Binder variants against a cupin domain-containing protein from Chloroflexota

The binder covered a largely hydrophobic patch of strands on the target, a cupin domain-containing protein from Chloroflexota, along with a neighbouring helix and loop. Charged side chains lay around the rim.

Target sequence: MERIVTVYPGADGESRLIDVTTDQFAEIVNHIGEGPTRLNRSPSPSVDDYHNASRVQYVVHLAGTSEIEVADGTIKRLHPGDVLIAQDTTGHGHITRGIGDEPRVSLAVPLEKGTWLPAG

Starting binder, a 69-residue minibinder: SKEDEEFEEVYRATIKSVIFLIKIDSPGGKKKLKKQIEDIKEEFKENFTDKQYKKAKKALDELIDKGLN

The predicted pose of the binder on its target:
């Protein structure tokens, strides 16, 4: 079962991390942006301490396991097939961890700027 | 080999993602999706062997032809 999550900037500058339904994600094709799609490789285990999304994008996990953590203590684990919609280009950001020893591979697809999920 | 297993895992997940997006494509979204698939092919060319890339390219080109053209 594919899991889809988004990390977005809250009004208080703290990122929030929530699940997204498949129907909500189906809108994504209408919001693909102009930038390049990138295949990324990342080591595991690893920690990328608090940082912002470099752009509004969605990230399809293709290999390995990631965890995303936000300051309110919410942690969500992402496996191959799962998707992160990263929208927190401002604010405190989130932590990304590589879990286990399998190197991670992901596909980052740019999205048009703006927060469209969720409305409040 | 481990390299072949990595490619197969990455390849299958990529194809699944593209199929999903093609099925929900809108008239305005077809051009954007074609461009994204071209980017994906280039990334595979840069990240995998020529043999692996050619397998992925063939599948992605077929998806463009049947789903977006």
């Amino acid at each position: 079962m594919e899991r889809i999550v988004t990390v977005y900037p809250g009004a208080d500058g703290e990122s929030r991390l929530i699940d997204v339904t498949t129907d909500q994600f189906a809108e994504i094709v209408n919001h693909i942006g102009e930038g390049p799609t990138r295949l990324n490789r990342s080591p595991s285990p690893s920690v990328d301490d608090y940082h912002n999304a470099s752009r509004v994008q969605y990230v399809v996990h293709l290999a390995g396991t990631s965890e995303i953590e936000v300051a309110d203590g919410t942690i969500k684990r992402l496996h191959p097939g799962d998707v992160l919609i990263a929208q927190d280009t401002t604010g405190h950001g989130h932590i990304t961890r590589g879990i286990g020893d399998e190197p991670r591979v992901s596909l980052a697809v740019p999205l048009e700027k703006g927060t469209w999920l969720p409305a409040g | 080999s481990k390299e072949d297993e990595e490619f197969e895992e990455v390849y299958r997940a990529t194809i699944k993602s593209v199929i999903f997006l093609i099925k929900i494509d809108s008239p305005g979204g077809k051009k954007k999706l074609k461009k994204q698939i071209e980017d994906i092919k280039e990334e595979f060319k840069e990240n995998f062997t020529d043999k692996q890339y050619k397998k992925a390219k063939k599948a992605l080109d077929e998806l463009i032809d049947k789903g977006l053209n």

All structures and outcomes were computed rather than measured, so every effect on binding is a prediction. The binder met the target through two helices and the loop between them. Each variant was built on the best design so far, called the working design, and compared with it.

A13N changed a first-helix alanine resting on target L62, and D39Y a second-helix aspartate resting on target T37. Against the target, this variant showed a predicted gain in affinity and became the working design. N13 added a hydrogen bond to the L62 backbone, while Y39 lay across target G35, P36 and T37. Elsewhere, binder T14 reached target L107, and binder K35 paired with target E34. Either replacement could have supplied the gain.

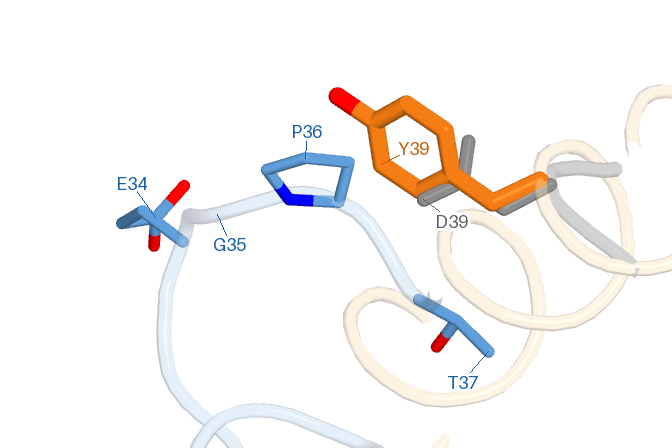
D39Y beside target E34, G35, P36 and T37, with the old side chain gray, the new one orange and target residues blue. Only one of the repeated predictions is pictured each time, with dashes for its possible hydrogen bonds; some don't hold up in repeat predictions, and the text doesn't count them.

N13Y replaced the asparagine bonded to target L62, and F20Y a ring touching target T22 and F25. Predicted binding was essentially unaffected, and neither was kept. Y13 lost the hydrogen bond but extended to target P80 and G81, while Y20 retained only F25. Added packing may have offset the losses.

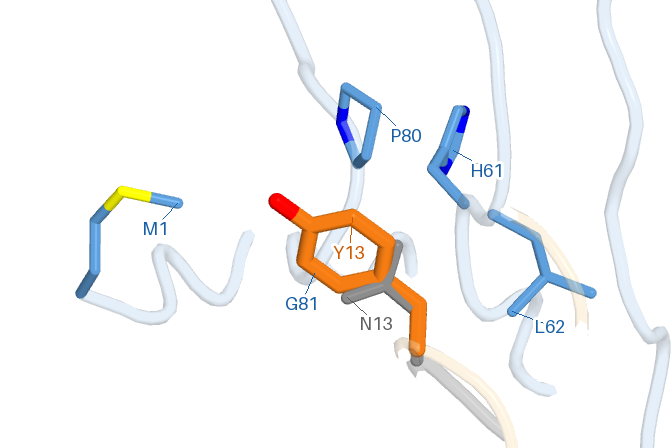
N13Y near target L62, P80 and G81.

E9Q neutralized a glutamate on target A63, near the like charge of target E102. Q36K replaced a glutamine that touched target I32, V109 and P110 and hydrogen-bonded to G35 and T37. Given both, the binder was expected to bind worse, and they were dropped. Q9 bonded to E102, while K36 switched its hydrogen bonds to target V29 and Y58. A charge beside hydrophobic residues may have outweighed the relieved repulsion.

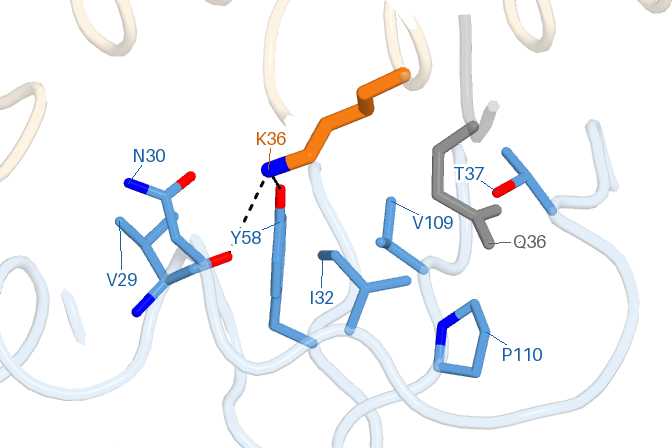
Q36K among target V29, I32, T37, Y58 and V109.

Q36E altered the same glutamine, and F44V a residue grazing target L39. With these applied, modelled binding weakened greatly, so the working design stood. E36 kept a hydrogen bond to target T37 but lost those to the backbone, and V44 made no lasting contact. Partly burying a charge may have been costly, as may the loss of phenylalanine bulk within the binder.

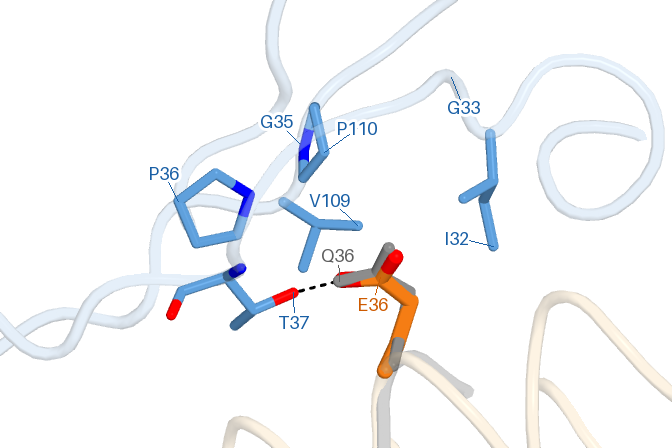
Q36E among target I32, G35, T37 and V109.

E9F replaced the glutamate on target A63, and V10Y a valine seated against target L62 and V105. The variant showed a large predicted loss in affinity and was set aside. Both rings reached L62, but binder E6 lost its salt bridge to target R41, and binder N13 its backbone hydrogen bond. The extra bulk probably shifted the first helix.

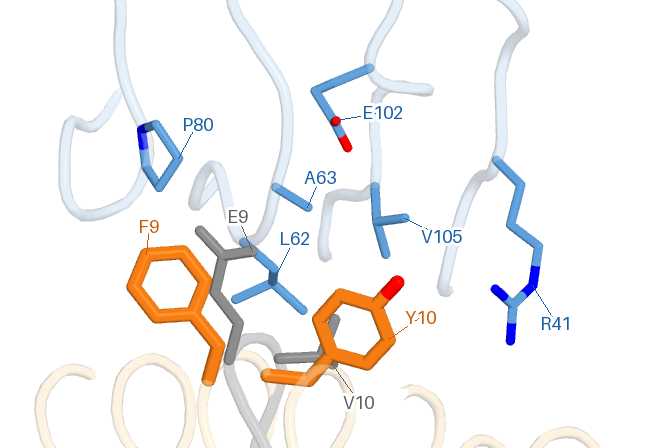
V10Y and E9F near target R41, L62, A63, P80 and V105.

S17F enlarged a serine touching target V60, and S26A removed a loop hydroxyl bonded to target N30. For this pair, computed binding hardly moved, and neither was retained. F17 spread over target F25, Y58, V60 and V83, while A26 only brushed the target helix. Binder T14 and K35 also lost their contacts, so gains and losses may have cancelled.

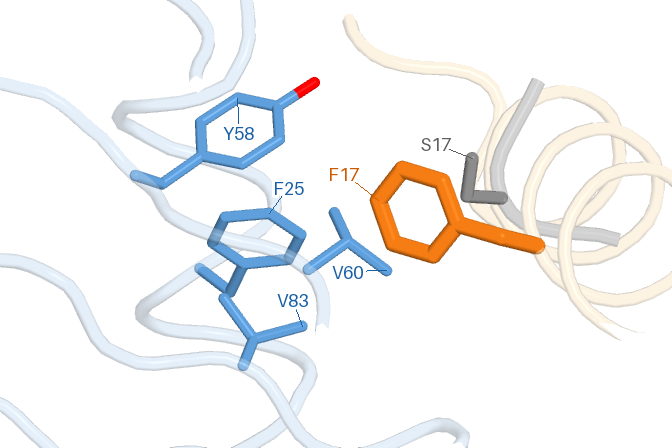
S17F facing target F25, Y58, V60 and V83.

N47L replaced an asparagine hydrogen-bonded to target R41, and F48Y a loop residue skimming target L39 and R41. With these, the binder was predicted to bind much as before, and the working design stayed. L47 leaned on target L39, and Y48 remained peripheral. Hydrophobic contact apparently could substitute for hydrogen bonds at this edge.

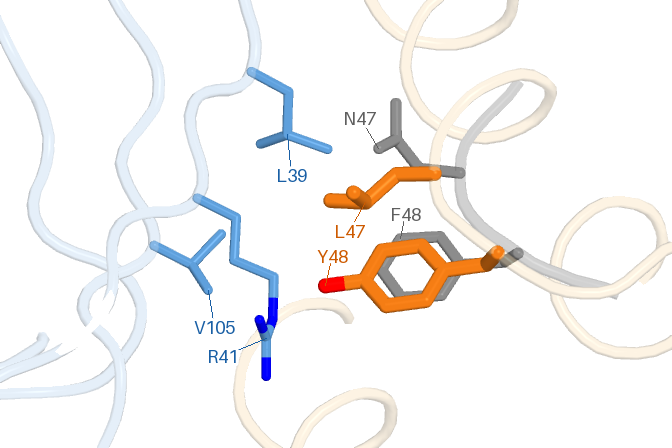
N47L and F48Y near target L39, R41 and V105.

V10F enlarged the valine on target L62 and V105. K32V shortened a second-helix lysine that lay along target I32 and formed a salt bridge with target E112. When both were applied, predicted binding weakened sharply, and they were discarded. The binder could not be placed reliably, leaving no contacts to interpret, though crowding at position 10 would fit the V10Y result.

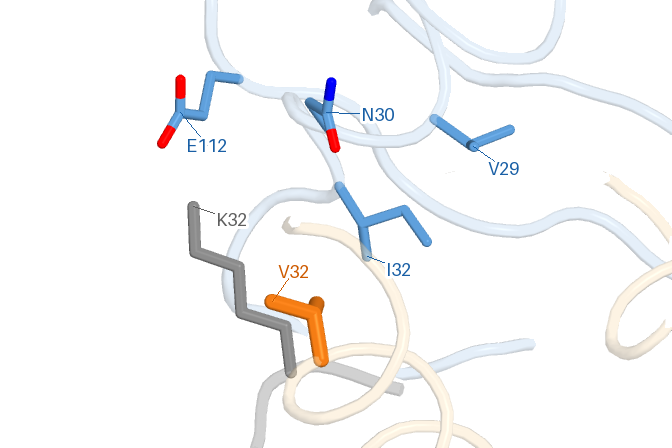
K32V with target V29, N30, I32 and E112.

K32Y replaced that lysine, and L33E a leucine in marginal contact with target I32. The computed result was a loss in affinity, and the variant was dropped. Y32 still met I32 but had no salt bridge, and E33 found no stable partner on the target. The missing charge pair was a plausible cause, although L33E may also have disturbed the binder's own packing.

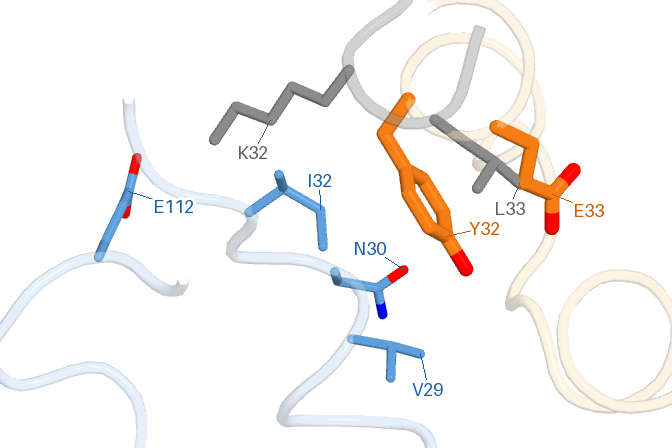
K32Y and L33E near target I32 and E112.

V10R put a long, charged side chain where valine met target L62 and V105, and K35N replaced the lysine paired with target E34. Predicted binding suffered severely, and neither was carried forward. No dependable arrangement of the complex emerged. Every larger residue tried at position 10 had accompanied a large loss, suggesting a tight site, though none was tested alone.

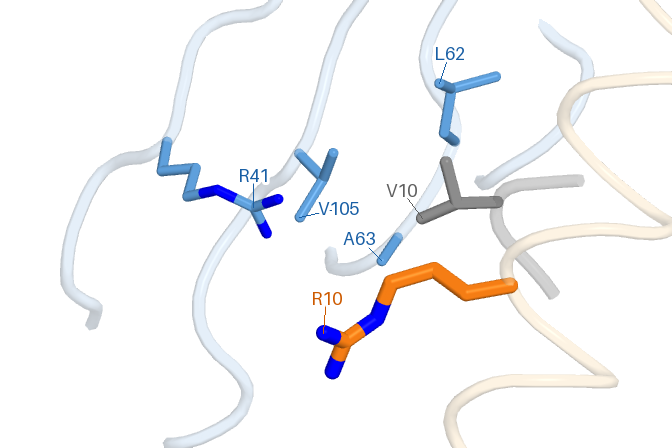
V10R with target R41, L62, A63 and V105.

Q36N shortened the glutamine bonded to target G35 and T37, and F48I changed the ring at the fringe of target L39 and R41. Given these, the binder was expected to bind worse, and they were not kept. N36 held T37 and target V109 but lost the backbone bonds and the packing on target I32 and P110, perhaps for lack of reach. I48 stayed marginal, and binder N47 lost a hydrogen bond to R41.

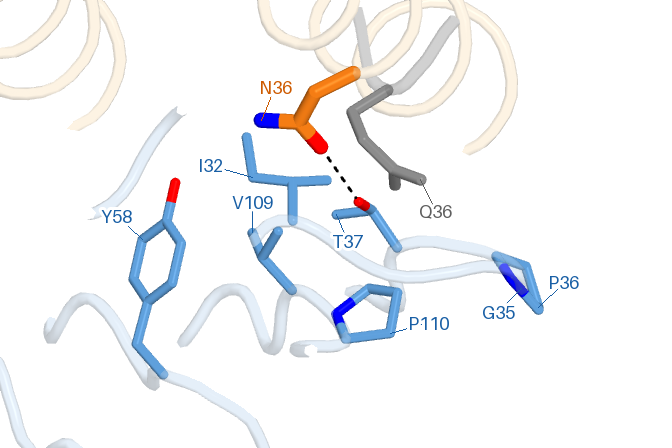
Q36N among target I32, G35, T37, V109 and P110.

Q36V removed that glutamine's amide, and E43K reversed the charge of a residue lying on target R38 and L39 and bonded to the latter's backbone. With both applied, modelled binding persisted about unchanged, and the working design remained. V36 touched target I32 and V109 without hydrogen bonds, and K43 kept only its packing on L39. Uncharged contact with both I32 and V109 may therefore have mattered most at position 36, since only glutamine and valine provided it.

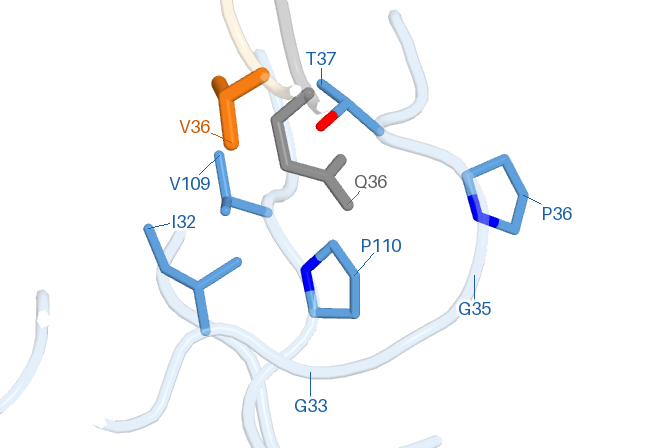
Q36V among target I32, T37, V109 and P110.

S26N replaced the serine bonded to target N30, and N47F the asparagine bonded to target R41. The variant gave no appreciable change in predicted affinity and was not adopted. N26 preserved the bond to N30, and F47 rested on target L39 and R41, again suggesting that packing could serve at position 47.

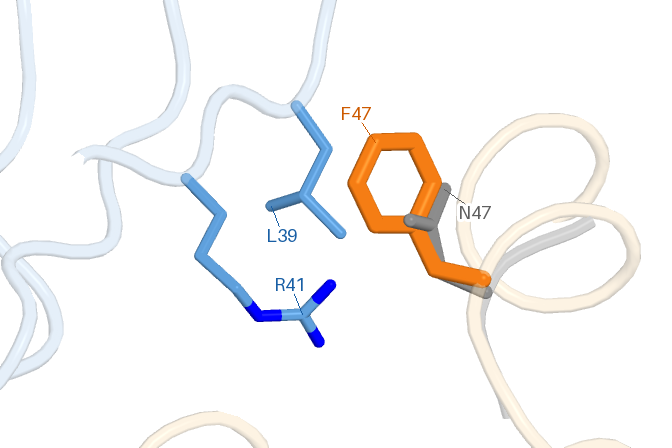
N47F beside target L39 and R41.

L21Y changed a first-helix leucine touching target V29, and K32W the lysine on target I32 and E112. Here computed binding suffered, and the pair was dropped. Y21 turned to target Y58 and W32 stayed on I32, but the salt bridges to target E112 and E34 disappeared. As with the other replacements of binder K32, losing the charge may have contributed.

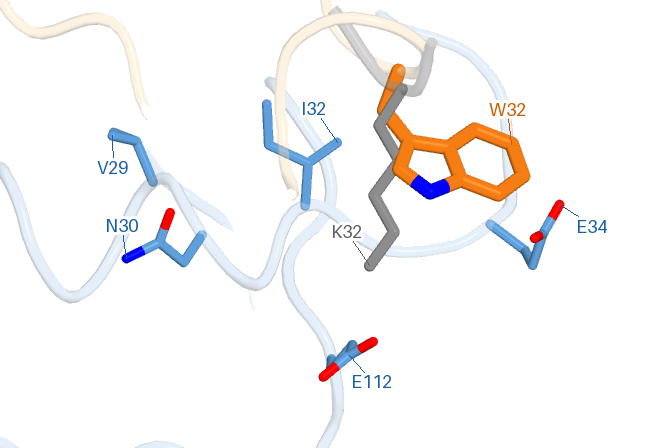
K32W near target I32, E34 and E112.

L21Q replaced the leucine on target V29, and D25I a loop aspartate with no persistent target contact. Given these, the binder was predicted to bind better, and the variant became the working design. Q21 lay against target Y58 and hydrogen-bonded to it, while I25 took over V29. Binder I24 moved from V29 to target F25, and binder L33 settled on target I32, although binder T14 left target L107. The pair may have been complementary, adding a polar bond while keeping V29 covered.

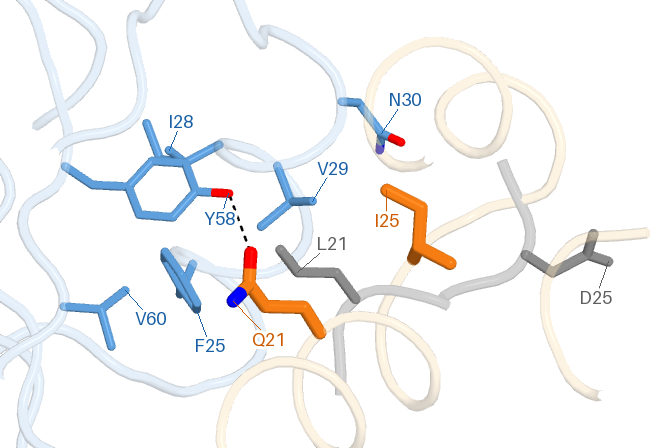
L21Q and D25I near target F25, V29, N30 and Y58.

F20Q replaced a ring now touching target I4, T22 and F25, and Y39H the tyrosine across target G35, P36 and T37. When these were applied, predicted binding held about level, and neither was kept. Q20 only grazed target E2 and T22, while H39 still covered P36 and T37. The contacts did not explain why the lost packing cost so little.

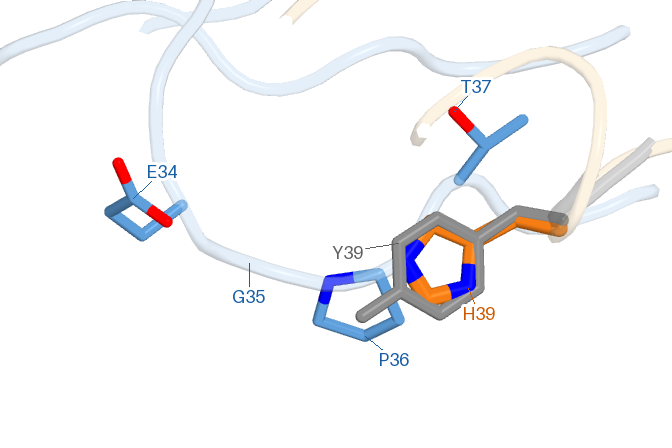
Y39H beside target G35, P36 and T37.

The best design carried A13N, L21Q, D25I and D39Y, and was predicted to bind far better than the start.

Final sequence: SKEDEEFEEVYRNTIKSVIFQIKIISPGGKKKLKKQIEYIKEEFKENFTDKQYKKAKKALDELIDKGLN

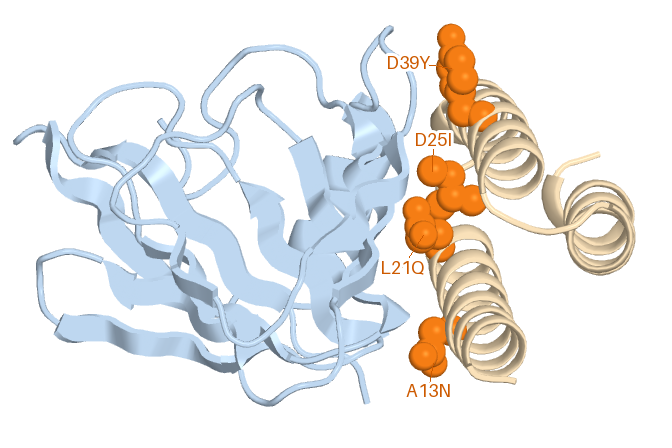
The final complex, with the target pale blue, the binder pale orange and side chains that differ from the start as orange spheres.

Because replacements came in pairs, preferences at single positions remain inferences. On the binder's first helix and loop, the predictions favored a compact valine at 10 against target L62 and V105, an asparagine at 13 bonding to the L62 backbone, and a glutamine at 21 for target Y58 together with a hydrophobic residue at 25 over target V29. On the second helix, they favored a lysine at 32 for target I32 and E112, an uncharged residue at 36 reaching target I32 and V109, and a ring at 39 over target P36 and T37. Binder positions 17, 20, 26, 43 and 47 appeared more tolerant. The predictions argued against enlarging position 10, giving up the lysine at 32, and placing a charge or a shorter amide at 36.